The binder covered a face of a Bacteroidota thioredoxin where nonpolar side chains on several strands lie between helices and loops rich in polar and charged residues. The effects reported here came from modelled structures, and both contacts and outcomes are plausible predictions that no experiment has checked.

The target sequence was: MNPKNIDFQLKNGYVLVDFWASWCAPCKMMAPELNELAEDTSLKLTVAKVNVEQYQQLANKYKIKNLPTLVLFHKGKEVHRLIGFKNKKAIVKEIQSFLS

The starting design, a helical minibinder of 78 residues, was: MSEMEEFREETLRVLDRLAERGDEEHREVAEEAKRAVREGSLRRIRNAMRILDEMEKNEDVEDAIFRLFLFRAALNSQ

Predicted complex (target, then binder):
């Protein structure tokens, strides 16, 4: 096992939150891309999902106006967001500099 | 104050609001969650989140679940 990957994981603590809804077709299309992201241990990223139908007040608090919306958090603070469908490559391109 | 300690304090304030504005059931879970956050117990934070998730959702419950989730994730990455 490569010790560098362990140190990198411990130092990052980024959470990418997917705000989605069951009626949102682009959200469903993006789910497998997000699954691939979640499985990529080199990114040191936690991926979470928030169903806006169940968490309506949370979606309002973060002003989620379009779905899907991905919000990148670090230590509880929003640092970036991506609006609309993105594949894995596009997501990584937008967020990788934050993760370094 | 470090970023992590600032996050802990913000998380505790969200839980205080839940306790202050909720009923006895909300207060009990909020007080347990606060103890878990202070201790840094990943397991007890997860348990508090599970209890909150079974409750009827409102602004305070949703905020508590989300802040606890984010805090637990940050704690786990240290």

Each candidate was made from, and compared with, the best design so far, called the template.

The first candidate, F7S/L70T/A74W, ranked far worse. In the template, binder Phe7 had rested against target Lys75 and Gly76, and binder Leu70 against target Val15 and Phe73, while Ala74 had no stable partner. No reliable complex emerged. Lost nonpolar surface or the added bulk of tryptophan could have been responsible.

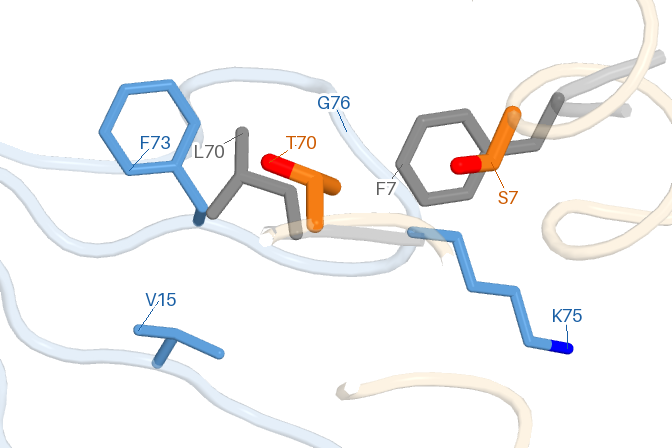
L70T and F7S laid onto the template pose near target Val15, Phe73, Lys75 and Gly76, with old side chains gray, new ones orange and target residues blue. Dashes in these pictures mark polar contacts in a single prediction; some don't hold up in repeat predictions, and the text doesn't count them.

With F66S, computed binding went down. Binder Phe66, on the fourth helix, had occupied a hydrophobic patch formed by target Val17, Val50, Leu58, Tyr62 and Phe73. The binder now docked differently, with Ser66 against target Trp23 and Leu67, which suggested that the ring had anchored the original arrangement.

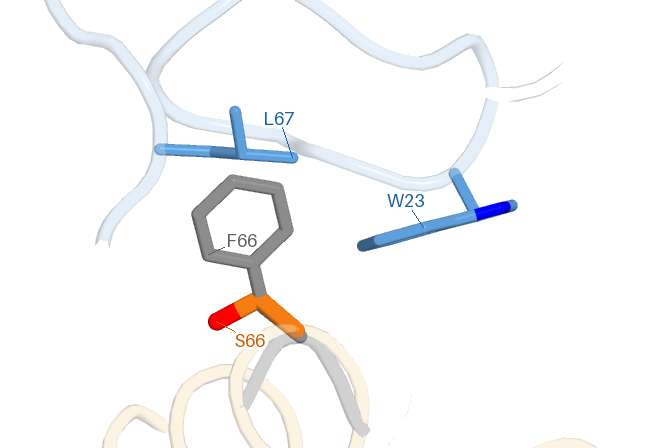
F66S near target Trp23 and Leu67, with the old binder laid onto the new pose.

E3A was far inferior by the score. Binder Glu3, on the first helix, had only grazed target Lys75, yet the candidate could not be placed with confidence. A lost charge attraction may have contributed, but so slight a contact did not explain the size of the effect.

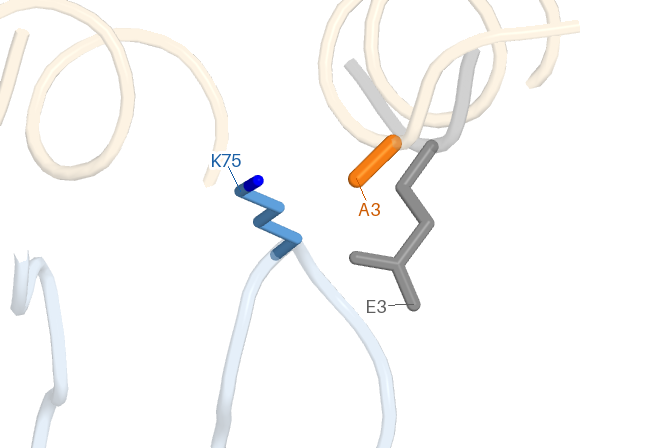
E3A laid onto the template pose beside target Lys75.

F66M was predicted to bind much more weakly, and no dependable pose was found. Methionine is hydrophobic but flexible, so the target patch around Val17 and Phe73 apparently needed the shape of the flat ring as well as its nonpolar character.

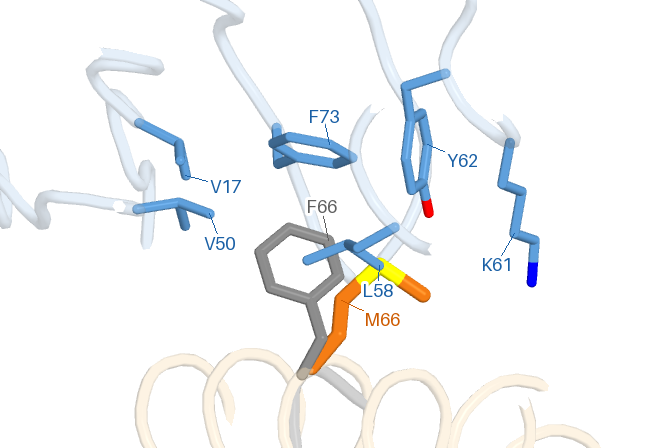
F66M laid onto the template pose among target Val17, Val50, Leu58, Lys61, Tyr62 and Phe73.

F7M ranked worse. Binder Met7 still lay against target Lys75 and Gly76, but binder Leu70 replaced Arg67 in packing on Gly76, and Arg67 came close to the like charge of target Lys61. A ring may have supported this loop and the neighbouring contacts better.

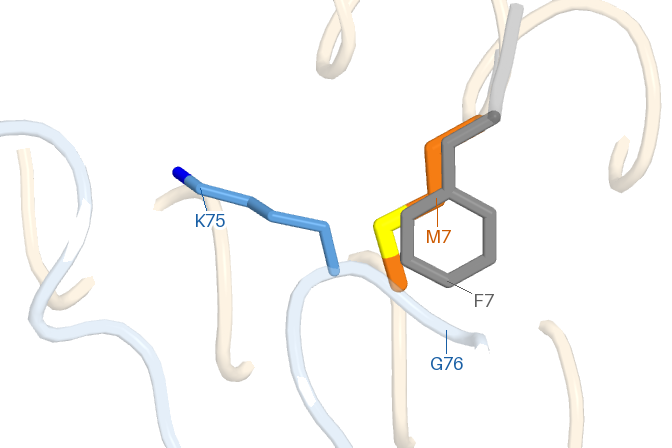
F7M beside target Lys75 and Gly76.

Computed binding fell sharply with F7E, which gave no trustworthy complex. Although glutamate could in principle pair with target Lys75, binder Phe7 had probably been useful for covering the lysine's hydrocarbon stem and the adjacent glycine, a role poorly suited to a carboxylate.

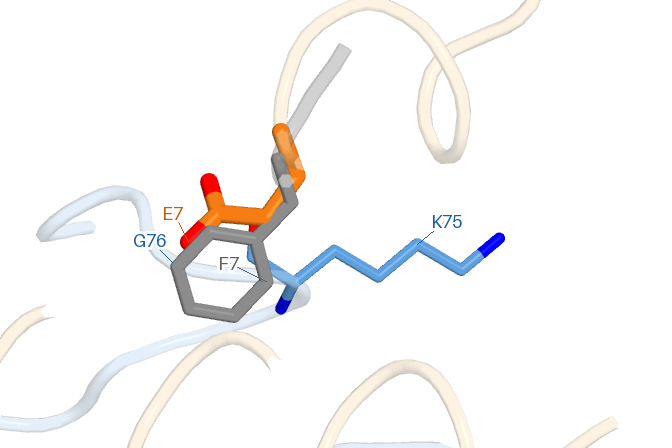
F7E beside target Lys75 and Gly76.

E59Q/R67Q/Q78K ranked about level with the template, which was retained. Binder Gln59 lay against target Gln57, as the glutamate had. Binder Gln67 lost the arginine's packing and backbone hydrogen bond with target Gly76, and Lys78 lost a faint contact with target Leu10. These interactions seemed dispensable, unless the changes offset one another.

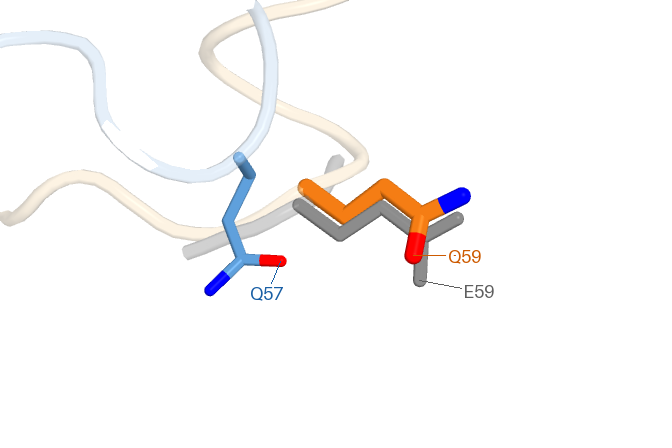
E59Q beside target Gln57.

F7Y/D63S/A73G was predicted to bind far more weakly, with no convincing pose. It added a hydroxyl to the binder ring facing target Lys75 and Gly76, removed binder Asp63's salt bridge to target Lys61, and placed a helix-weakening glycine near target Val15. Their separate effects could not be resolved.

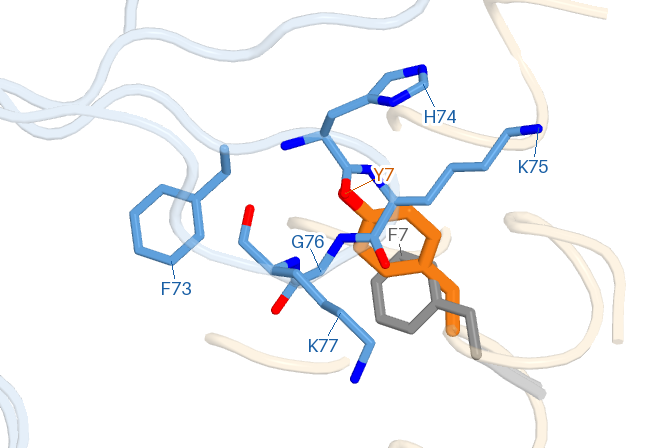
F7Y laid onto the template pose near target Phe73, His74, Lys75, Gly76 and Lys77.

By the score, E62L was greatly inferior. Binder Glu62 had packed against target Tyr55 and Gln57 and hydrogen-bonded to the backbone of Gln56, Gln57 and Leu58, at the start of a target helix. Leucine kept only the Tyr55 contact. The binder shifted, and its Lys57 and Ile65 left that tyrosine. New contacts, from binder Glu6 to target Lys77 and binder Asn76 to target Leu10, did not compensate. The carboxylate had probably capped exposed backbone amides, which leucine cannot do.

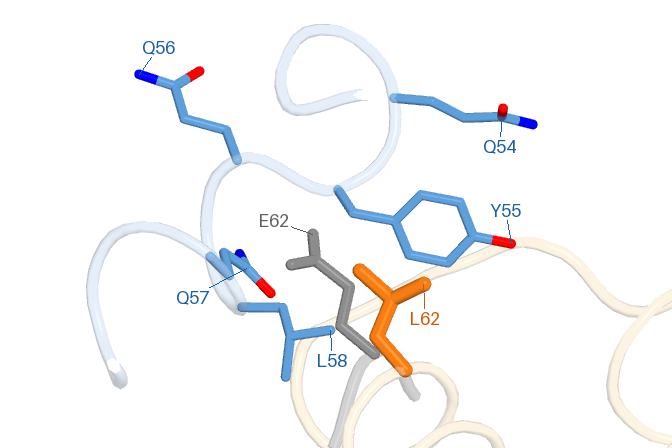
E62L near target Gln54, Tyr55, Gln56, Gln57 and Leu58.

E6I/I65V/F66L ranked much worse and could not be docked reliably. Binder Glu6 had only brushed target Lys77, whereas Ile65 had packed against target Tyr55 and Phe66 against the hydrophobic patch. Loss of the ring was a plausible cause, given the single changes at position 66, but was not isolated here.

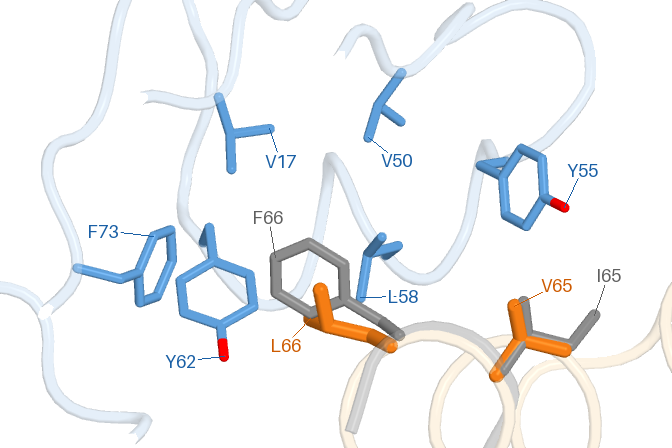
F66L and I65V laid onto the template pose near target Val17, Val50, Tyr55, Leu58, Tyr62 and Phe73.

For E59T/E62D/F66W, computed binding dropped steeply, again without a credible pose. Threonine shortened the binder side chain beside target Gln57, aspartate may have been too short to reach the target backbone, and tryptophan may have overfilled the hydrophobic patch. Keeping the acidic and aromatic character of positions 62 and 66 was not enough in this combination.

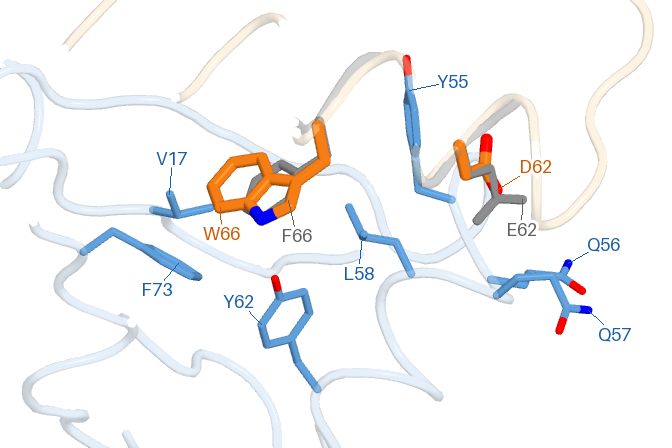
F66W and E62D laid onto the template pose near target Val17, Tyr55, Gln56, Gln57, Leu58, Tyr62 and Phe73.

A74S was predicted to bind more tightly and became the template. Where alanine had made no lasting contact, binder Ser74 lightly touched target Gly13 and Lys75. Binder Glu6 also gained a salt bridge to target Lys77, and binder Asn76 a hydrogen bond to the backbone of target Phe8. The benefit may therefore have been indirect.

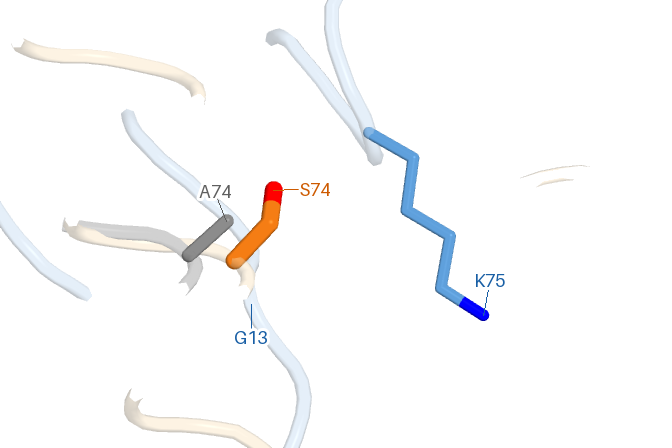
A74S near target Gly13 and Lys75.

M4S/D53E/N58S was superior by the score and was carried forward. Binder Met4 had lacked a stable partner, but Ser4 packed against target Ile6 and Leu10 and hydrogen-bonded to Asp7 and Lys75. Binder Glu53 lost the aspartate's hydrogen bond to target Tyr55, while position 58 still grazed target Gln57. The pose shifted, bringing binder Arg8, Phe71 and Leu75 against target Ile6, Leu10 and Gln9, respectively, and breaking a salt bridge from binder Glu3 to target Lys75. Wider coverage of the target's first helix was a likely benefit, though no single change could be credited.

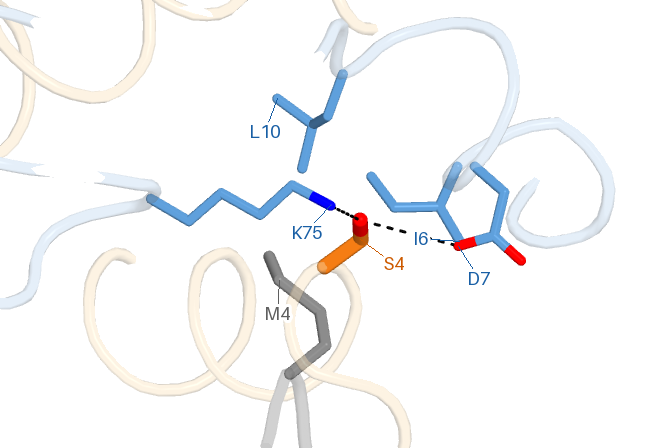
M4S near target Ile6, Asp7, Leu10 and Lys75.

R38E/D63Q/L70Y ranked far below this template and yielded no reliable complex. Binder Arg38 had made no consistent target contact. Gln63 removed the charge paired with target Lys61, and Tyr70 brought a larger, more polar group to target Val15 and Phe73. Either could have disrupted the interface, and the charge reversal could have disturbed the binder itself.

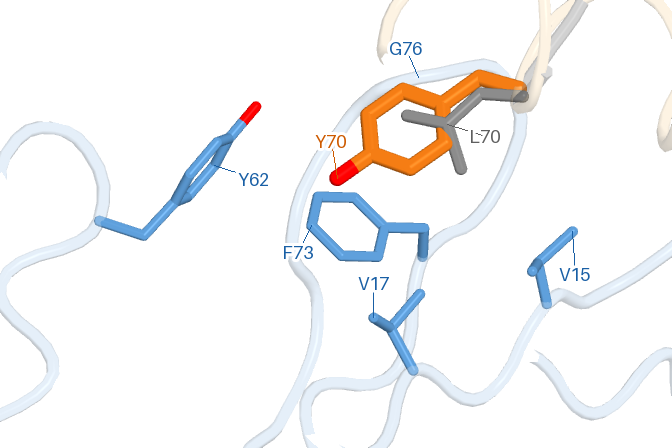
L70Y laid onto the template pose near target Val15, Val17, Tyr62, Phe73 and Gly76.

F7L/E59D/R67P sent computed binding down sharply, leaving the pose uncertain. The binder lost its ring against target Lys75 and Gly76, some reach toward Gln57, and the arginine that had bonded to Gly76. Because glutamine had been tolerated at position 67 in an earlier combination, distortion of the helix by proline seemed a likelier problem than loss of arginine.

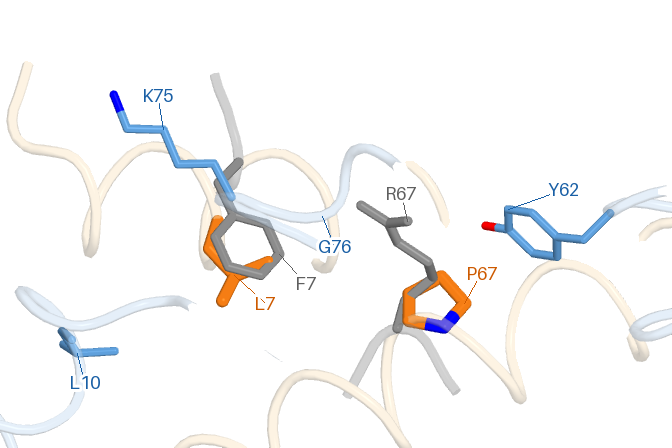
F7L and R67P near target Leu10, Tyr62, Lys75 and Gly76.

F69L ranked better and became the new template. Binder Leu69 packed against target Ala48, as phenylalanine had. Binder Ala73 now packed against target Val15 and formed a backbone hydrogen bond to target Thr46, although binder Glu59 left target Gln57 and Glu62 lost its bond to Gln56. The smaller side chain may have let the helix settle closer to the target's strands.

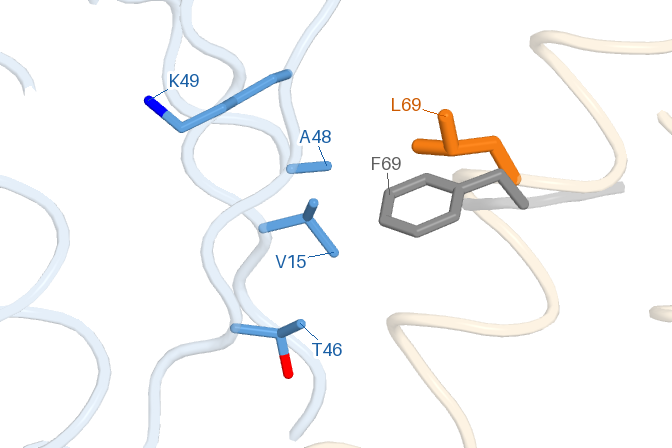
F69L near target Val15, Thr46, Ala48 and Lys49.

R38A/E62M/L69F was predicted to bind much more weakly. Binder position 38 remained in faint contact with target Met1 and Ile6. Met62 kept the packing against target Tyr55 and Gln57 but lost the backbone hydrogen bonds, and binder Lys57 and Ile65 left Tyr55, echoing E62L. The restored Phe69 reached target Val17 and Val50 as well as Ala48, while binder Phe66 lost Val17, suggesting competition between the rings. The individual costs remained unresolved.

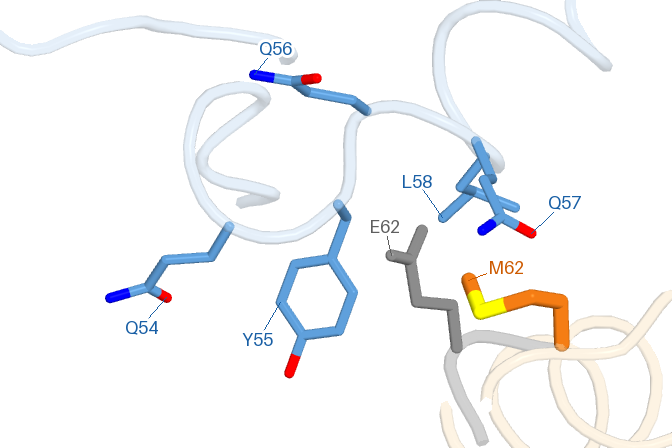
E62M near target Gln54, Tyr55, Gln56, Gln57 and Leu58.

The best design carried M4S/D53E/N58S/F69L/A74S. It ranked far better than the start, and its interface was modelled with confidence.

Its sequence was: MSESEEFREETLRVLDRLAERGDEEHREVAEEAKRAVREGSLRRIRNAMRILEEMEKSEDVEDAIFRLLLFRASLNSQ

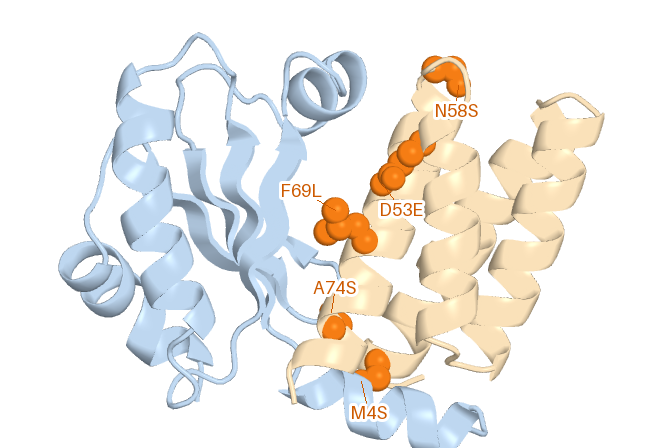
The final complex, with the target pale blue, the binder pale orange and side chains that differ from the start as orange spheres.

For this target, the predictions favored a binder with Phe66 in the hydrophobic patch, Glu62 bonded to the backbone of target Gln57 and Leu58, and Phe7 against target Lys75 and Gly76. Binder Glu3, paired with Lys75 in the final model, also appeared important. Leucine was preferred to phenylalanine at binder position 69, and serine to alanine at 74. Binder Asp63 at target Lys61, Ile65 at Tyr55, Leu70 at Val15 and Phe73, and Ser4 at the target's first helix supported the modelled interface, though none was tested alone. The predictions argued against replacing the rings at binder positions 7 and 66, even with methionine, against nonpolar residues at 3 or 62, and, less directly, against proline or glycine within the binder's fourth helix.